The target is Hypoxic response protein 1, an archaeal protein, and the chain used here may be just one domain of it. The site is a mostly helical surface near its C-terminal end, where hydrophobic side chains lie beside charged ones. The binder is a nanobody, numbered sequentially rather than by an antibody scheme. All structures and outcomes here are a structural model's predictions, and none has been verified by experiment.

Target sequence: MQSVKISEVMTKKVLTVDPATSLGETARKMYENRIGCLVVVEENRCVGIITERDFVRLFYQRIDPDSRVGEYMTKPAVTVSEDASVNEARNIMETHSIRHLPVVDRRGSLVGVVSIRDIFERVITLI

Starting nanobody: QVQLVESGGGLVQPGRSLRLSCAASGYSVSFFTQAWYRQAPGKQRELVASINSDGITNYADSVKGRFTISRDNGKNTVYLQMNSLKPEDTAVYYCNVALVDYWGQGTQVTVSS

Folding the sequences together gives this model.
């Protein structure tokens, strides 16, 4: 269990947007690709994250869909190393009350994203 | 399959006690934070108590000193001991794995004279 690395459970084909992308275009990309989380990237760095749960809030708050994602994304993004264990990632998610973590390499470059559900599903297949 | 099964609810008089059980299968209760929530008619579901993987507990102010969450890893079961019950504790009680969308069906607790 503790020896399982995040790289073994993460989603490797991470769709991204830049901070200037509109909220509407961001939502369209999430809907069309059936993903619950988009990482916001600038010059190969993870600068934030936005999730379906964020869009529920933005909709309730009547935020203009032409607004830039960079203004409403979670920033700075809490991230985890690709070499980290599932225990480390779970601790981070629980400590920050978050369900998604961008995964970075040693240079800080985005290599994946992992969710608490990904960890949960992996853990139950080990048991 | 992952399952959470709550039990131990019932109708009791004010001042009495109940112990709720959440039997889990398909995962280990020791790895994730486990929680009890409750929902009274017409109200939002609220956190009652949680216990993390290190055994650290947290409680809603309305139940502190009366309720105790515990976990038996050998039986893969989470408990909620509910003492000094009040009519305001009337609700359906649910167990849950924190941050994950697995919920039991709930068990009804009714505190009435």
């Amino acid at each position: 269990m503790q020896s399982v690395k995040i790289s073994e459970v993460m989603t490797k084909k991470v769709l991204t947007v830049d901070p200037a992308t509109s909220l509407g275009e961001t939502a369209r990309k999430m809907y069309e690709n059936r993903i619950g989380c988009l990482v916001v990237v600038e010059e190969n760095r993870c600068v934030g994250i936005i999730t379906e749960r964020d869009f529920v809030r933005l909709f309730y708050q009547r935020i203009d869909p032409d607004s830039r994602v960079g203004e409403y994304m979670t920033k700075p993004a809490v991230t985890v190393s690709e070499d980290a264990s599932v225990n480390e990632a779970r601790n981070i998610m629980e400590t920050h009350s978050i369900r998604h973590l961008p995964v970075v390499d040693r240079r800080g470059s985005l290599v994946g994203v992992v969710s608490i559900r990904d960890i949960f599903e992996r853990v139950i297949t080990l048991i | 399959q992952v399952q959470l099964v709550e039990s131990g609810g019932g109708l009791v008089q004010p001042g009495r006690s109940l112990r709720l059980s959440c039997a889990a299968s398909g995962y280990s209760v020791s790895f994730f934070t486990q929680a009890w929530y409750r929902q009274a008619p017409g109200k939002q579901r609220e956190l009652v108590a949680s216990i993390n993987s290190d055994g650290i507990t947290n409680y809603a102010d309305s139940v502190k000193g009366r309720f105790t969450i515990s976990r038996d890893n050998g039986k893969n079961t989470v408990y909620l001991q509910m003492n000094s019950l009040k009519p305001e504790d009337t609700a359906v009680y649910y167990c849950n794995v924190a941050l994950v969308d697995y919920w039991g069906q709930g068990t009804q607790v009714t505190v009435s004279s």

Each trial mutates the parent sequence, meaning the best design so far, and is compared with it.

Trial 1, Phe32Leu + Ser53Tyr, is computed to be unfavorable. In the parent, CDR1 residue Phe32 rests against target Arg90, Ile116, Ile119, Phe120 and Val123, while Ser53 in CDR2 hydrogen-bonds to target Arg90. The variant cannot be placed reliably. Leucine may fill the hydrophobic patch less well than a ring, but either mutation could be responsible.

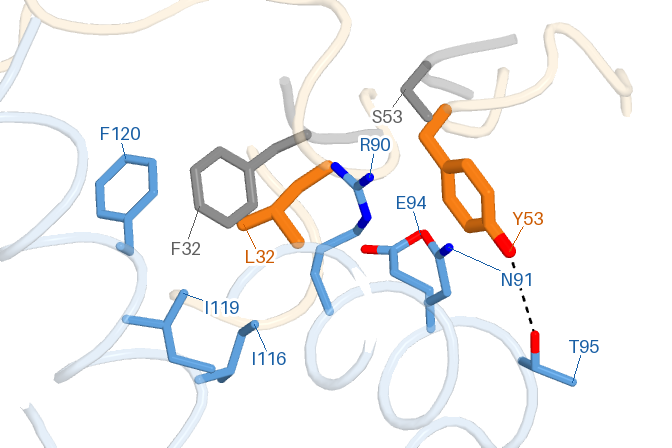
Phe32Leu + Ser53Tyr near target Arg90, Ile116 and Phe120, with old side chains gray, new ones orange and target residues blue. These views use one predicted model apiece and draw its polar contacts as dashes; the text counts only contacts that most of the models share.

Trial 2, Phe31Leu + Asp101Ile, underperforms in silico. Phe31 in CDR1 lies against target Met1, Asn87 and Arg90, and its backbone hydrogen-bonds to that arginine. Asp101 in CDR3 only grazes target Arg53 and Arg117. No dependable binding geometry emerges, which could reflect the lost ring or the lost negative charge near the arginines.

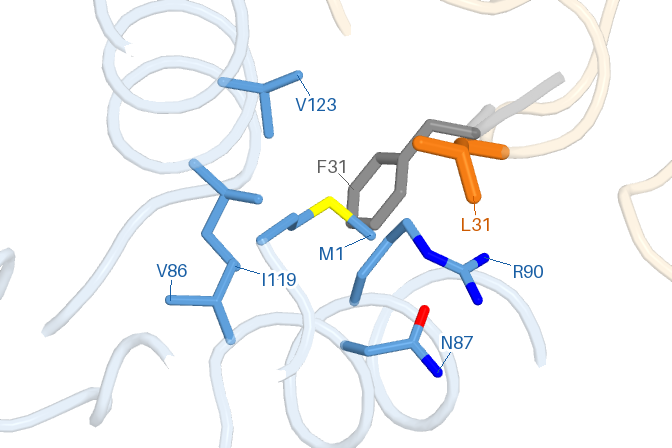
Phe31Leu beside target Met1, Asn87 and Arg90.

In trial 3, Phe32Tyr is predicted to weaken binding. The only addition is a hydroxyl, yet the model no longer settles on a placement. The largely nonpolar target surface around Ile116, Ile119 and Phe120 probably offers that group little room or no partner.

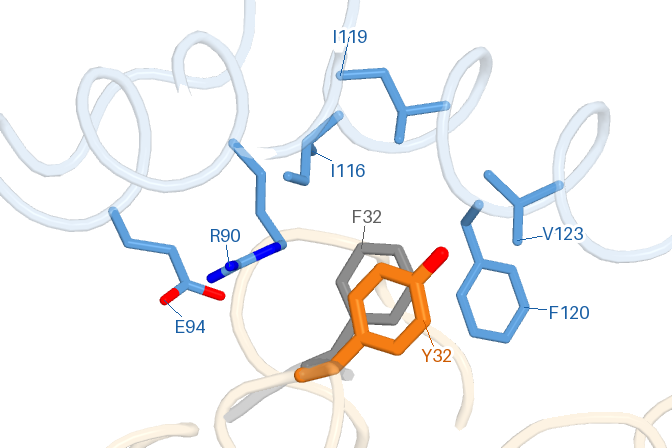
Phe32Tyr among target Ile116, Ile119, Phe120 and Val123.

Trial 4, Tyr27Lys + Tyr102Phe, outperforms the parent in silico. Both tyrosines lean on target Phe120. In CDR1, the new Lys27 keeps that contact, hydrogen-bonds to the Phe120 backbone and stretches along target Ile124, Thr125 and Leu126, as suits a long carbon chain with a polar tip. In CDR3, Phe102 stays on target Phe120 but gives up the tyrosine's hydrogen bond to target Glu121. Binder Gly26 also gains a backbone-to-backbone hydrogen bond with target Ile127. The wider grip on the target's tail may explain the gain, though neither mutation is isolated. Both are carried forward.

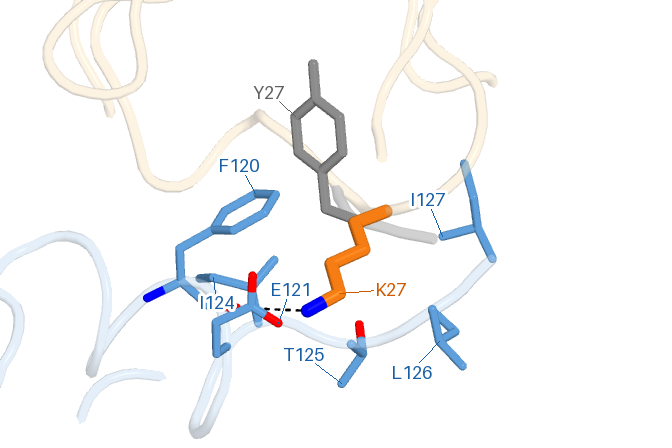
Tyr27Lys alongside target Phe120, Ile124, Thr125 and Leu126.

Trial 5, Gly26Glu + Ser53Tyr, performs about the same in silico. Glu26 in CDR1 trades the glycine's bond to target Ile127 for contact with Ile124, and Tyr53 lies against target Arg90 instead of hydrogen-bonding to it. Binder Lys27 lets go of target Phe120 and Ile124, while binder Ser28 picks up target Val123 and Ile124. Gains and losses seem to cancel, and the parent stays. That Tyr53 is accommodated here casts some suspicion on Leu32 in trial 1.

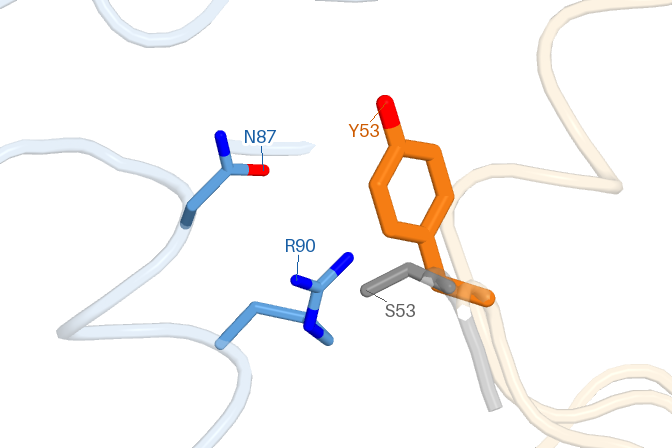
Ser53Tyr next to target Asn87 and Arg90.

Trial 6, Thr33Ile, is computed to be unfavorable. Thr33 in CDR1 hydrogen-bonds to target Glu94 through both its backbone and its side chain, whereas isoleucine merely touches the glutamate. A carboxylate is probably better served by a hydroxyl than by a hydrocarbon.

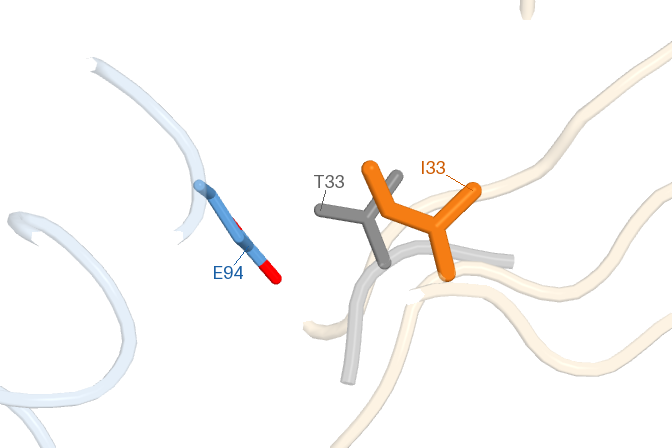
Thr33Ile facing target Glu94.

In trial 7, Gly26Lys underperforms in silico. Like the earlier glutamate, lysine contacts target Ile124 and loses the backbone bond to Ile127, and binder Lys27 again releases target Phe120 and Ile124. New contacts from binder Ser28 and Phe31 to target Val123 apparently fall short of compensating.

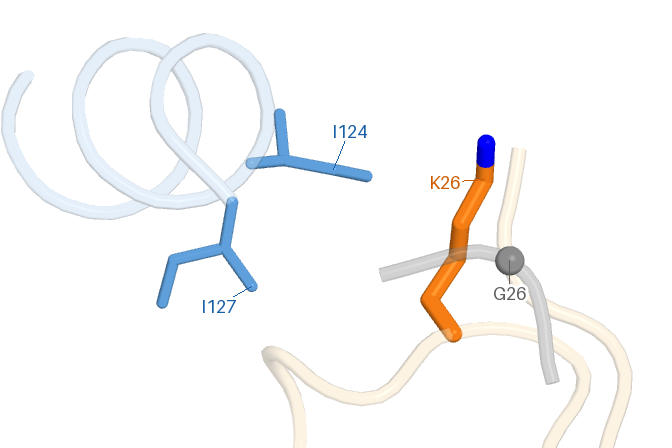
Gly26Lys near target Ile124 and Ile127.

Trial 8, Gly26Lys + Phe102Leu, is predicted to strengthen binding. Lys26 only brushes target Ile124 and Ile127, and Leu102 takes over the ring's contact with target Phe120. Binder Lys27 loses its hold on Phe120 and Ile124, but framework Val2 now reaches target Ile124, and binder Ser28 meets target Val123 and Ile127. Since Gly26Lys alone was unfavorable in the same parent, Leu102 makes the difference in this pairing, perhaps because a smaller side chain lets the binder settle more closely around Phe120. Both mutations join the parent sequence.

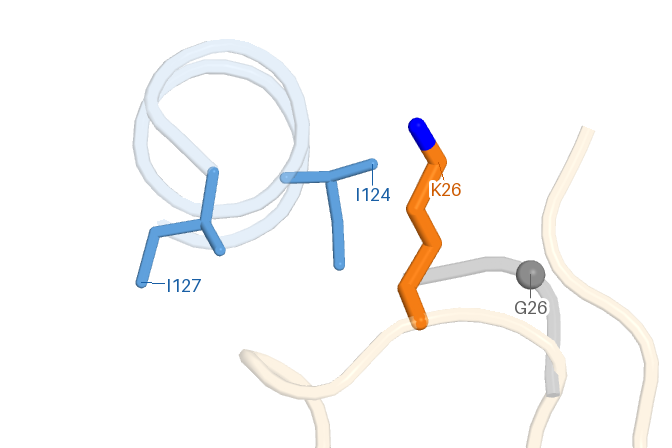
Gly26Lys, from the pairing with Phe102Leu, near target Ile124 and Ile127.

Trial 9, Phe31Trp + Thr33Ile, is computed to be unfavorable. Phe31 by now touches target Met1, Val86, Asn87, Arg90 and Val123. Tryptophan keeps the backbone bond to Arg90 but otherwise contacts only target Met1 and Gln2, suggesting that it is too bulky for the same niche. Ile33 retains a backbone bond to target Glu94 but lacks the hydroxyl, and was already unfavorable alone, so the tryptophan's share is uncertain.

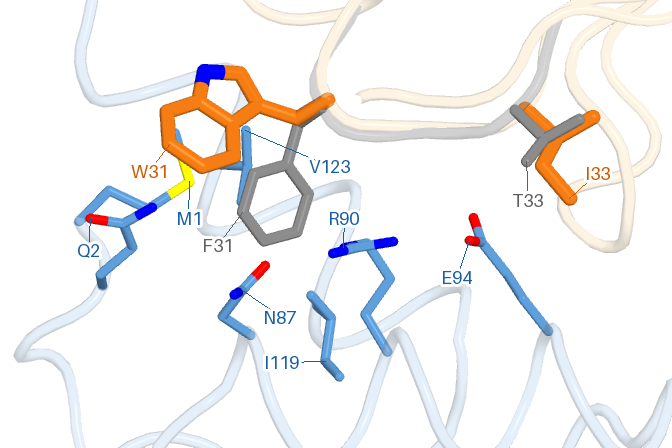
Phe31Trp + Thr33Ile with target Met1, Gln2, Arg90 and Glu94.

Trial 10, Phe32Tyr + Val100Tyr, underperforms by a wide margin in silico. Val100 in CDR3 sits against target Phe120 and makes a backbone hydrogen bond to target Arg117. The variant's position is too uncertain to read new contacts. Tyr32 was unfavorable by itself, so little can be concluded about Tyr100.

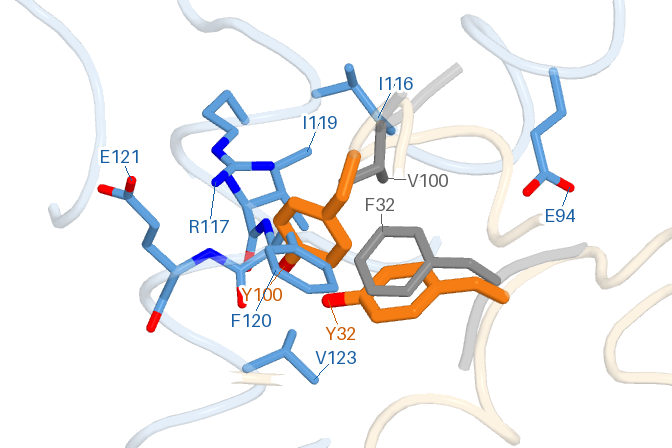
Phe32Tyr + Val100Tyr laid onto the parent's pose, near target Ile116, Arg117 and Phe120.

In trial 11, Phe32Gly + Leu102Ile is predicted to weaken binding sharply. Glycine removes the whole side chain from the target's hydrophobic patch, and isoleucine moves the branch point of the residue that meets target Phe120. No convincing complex results. The emptied patch is the likelier cause, although the mutations are not separated.

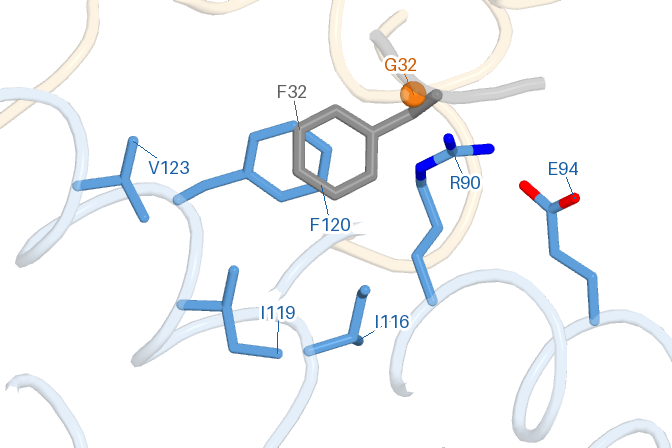
Phe32Gly opposite target Ile116, Ile119, Phe120 and Val123.

Trial 12, Val29Ser, is computed to be strongly unfavorable. Neither side chain at this CDR1 position makes steady contact with the target, so direct contacts do not explain the result. Elsewhere, binder Ser28 loses target Ile127, Phe32 loses target Val123 and Leu102 loses target Phe120, while Phe31 gains target Ile119. Valine may support the loop shape that positions its neighbors.

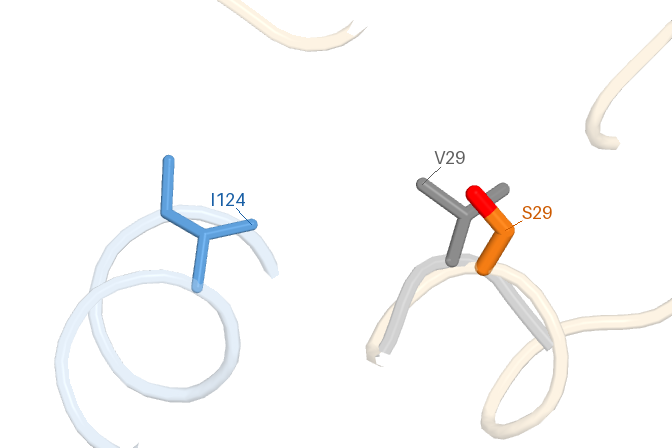
Val29Ser with target Ile124.

Trial 13, Phe32Asp, greatly underperforms in silico. A short, charged side chain replaces the ring against target Ile116, Ile119 and Phe120, and the model finds no trustworthy arrangement. Burying a carboxylate there is probably costly, even with target Arg90 nearby.

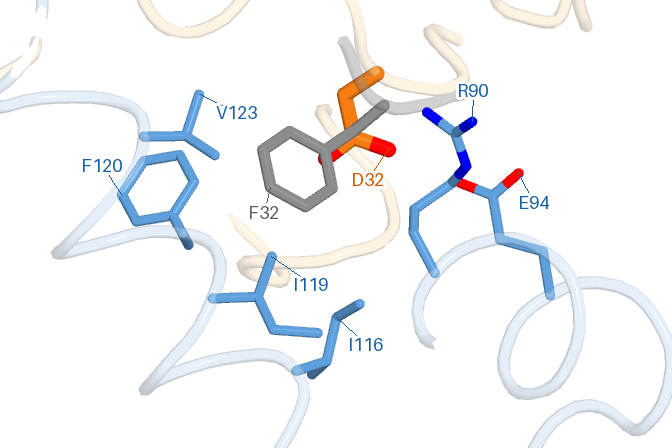
Phe32Asp laid onto the parent's pose, among target Arg90, Ile116, Ile119 and Phe120.

Trial 14, Phe32Leu + Ser53Lys, is predicted to weaken binding substantially. The complex again cannot be modeled with confidence. Leucine gives up the broad face of the ring, and lysine puts a positive charge where serine hydrogen-bonded to target Arg90. Either could contribute.

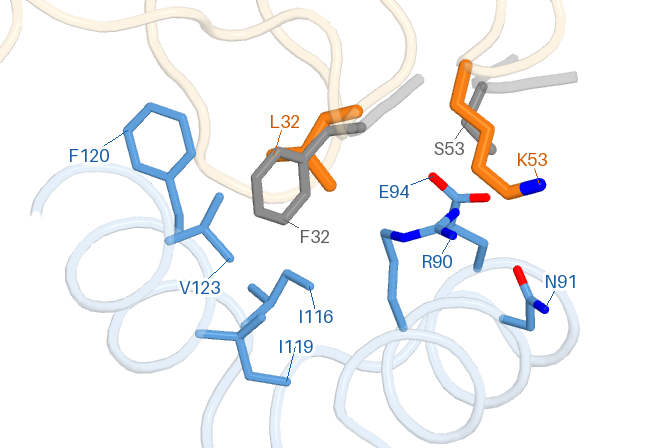
Phe32Leu + Ser53Lys near target Arg90, Asn91, Ile116 and Phe120.

In trial 15, Phe32Ile is computed to be highly unfavorable. Isoleucine is hydrophobic, yet it too leaves the binder without a well-defined placement. The patch from target Ile116 to Val123 therefore seems to need the reach and flat shape of phenylalanine as well as its nonpolar character.

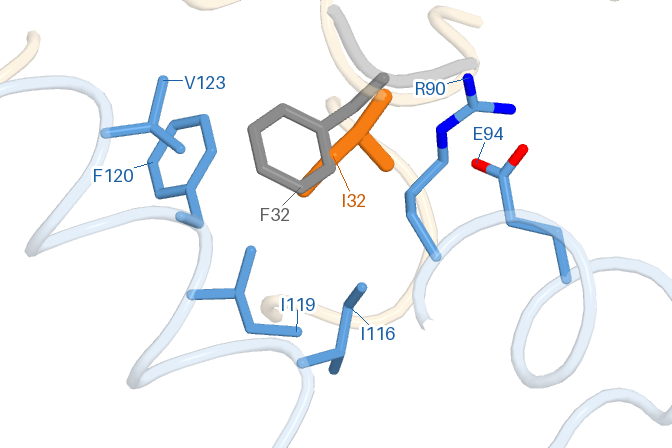
Phe32Ile facing target Ile116, Ile119, Phe120 and Val123.

Trial 16, Phe31Ile + Phe32Tyr, heavily underperforms in silico. It alters both adjacent rings, which together span the target from Met1 and Val86 to Phe120 and Val123, and no reliable geometry remains. The result fits the earlier response to Tyr32 and leaves the effect of Ile31 unresolved.

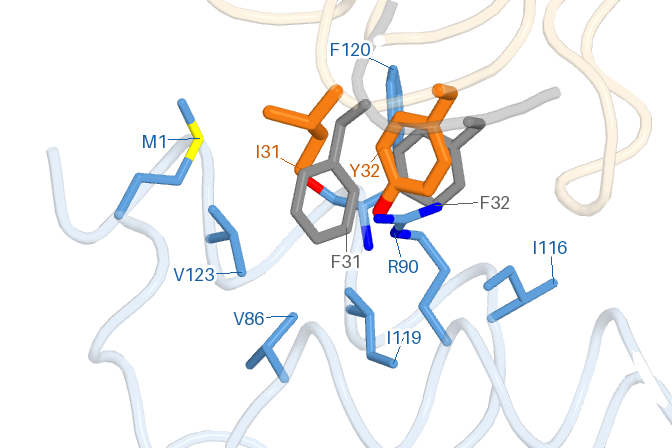
Phe31Ile + Phe32Tyr with target Met1, Val86, Arg90 and Phe120.

Trial 17, Ser28Asn, is predicted to strengthen binding. Ser28 in CDR1 simply touches target Val123 and Ile127. Asparagine contacts target Met1 and Val123 and hydrogen-bonds to the backbone of target Val123 and Leu126. Its longer amide side chain appears well suited to the backbone groups exposed where the helix ends. The mutation is carried forward.

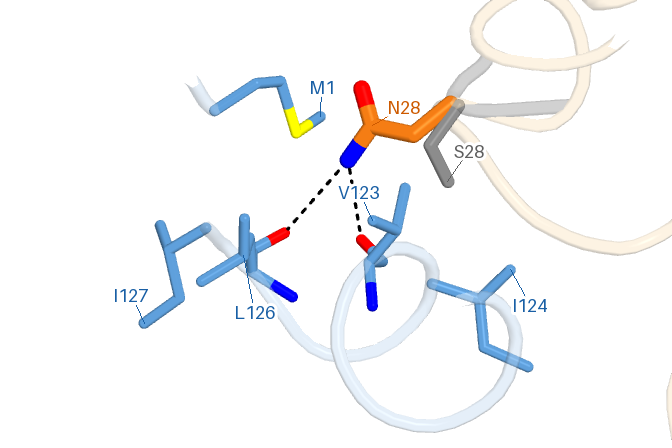
Ser28Asn beside target Met1, Val123 and Leu126.

Trial 18, Asn28Gly + Phe31Leu, is computed to be unfavorable. Glycine forfeits the amide's hydrogen bonds and only skims target Val123 and Ile127. Leu31 keeps target Met1 and the backbone bond to Arg90, but no longer lies against Val86, Asn87, Arg90 or Val123. Both losses plausibly matter, and a new contact between binder Val29 and target Phe120 does not offset them.

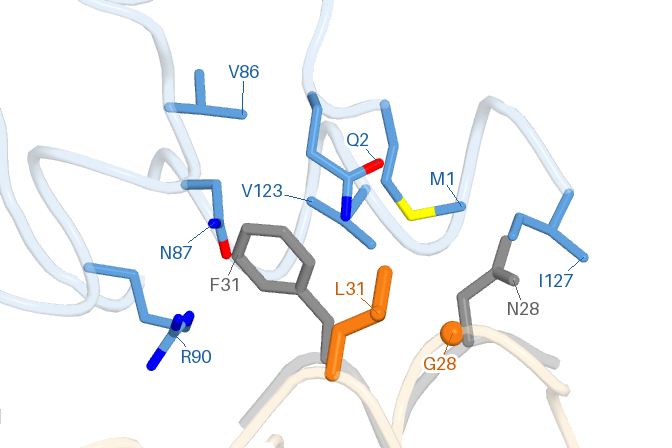
Asn28Gly + Phe31Leu near target Met1, Arg90, Val123 and Ile127.

The best design is the one from trial 17, which differs from the start by Gly26Lys + Tyr27Lys + Ser28Asn + Tyr102Leu. It far outperforms the starting nanobody in silico, although its predicted interface is only moderately confident.

Final nanobody: QVQLVESGGGLVQPGRSLRLSCAASKKNVSFFTQAWYRQAPGKQRELVASINSDGITNYADSVKGRFTISRDNGKNTVYLQMNSLKPEDTAVYYCNVALVDLWGQGTQVTVSS

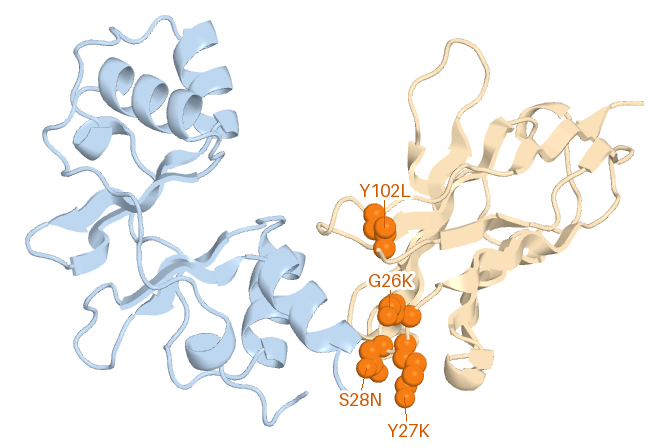
The final complex, with the target pale blue, the binder pale orange and side chains that differ from the start as orange spheres.

The predictions favor a binder that covers the target's hydrophobic patch and meets the polar groups around it. Phenylalanine at binder position 32 suits target Ile116, Ile119, Phe120 and Val123, and another at 31 suits the neighboring surface of Met1, Val86, Asn87 and Arg90. Binder Val2, Val100 and Leu102 surround target Phe120 with aliphatic side chains, with leucine preferred to phenylalanine at 102 when Lys26 is present. Binder Leu99, never varied, covers target Met93, Glu94, Arg99 and Ile116. At the edges, the model favors threonine at 33 for target Glu94 and asparagine at 28 for the backbone of target Val123 and Leu126. Serine at 53 hydrogen-bonds to target Arg90, though that position seems more permissive, and the lysines at 26 and 27 make no firm contacts in the final model.

The predictions argue most clearly against replacing binder Phe32, whether with a polar, charged or smaller side chain. They also discourage removing the hydroxyl at 33 and putting serine in place of Val29, which matters despite having no steady contact with the target. Every design that changed Phe31 was also computed to be unfavorable, though always alongside another mutation.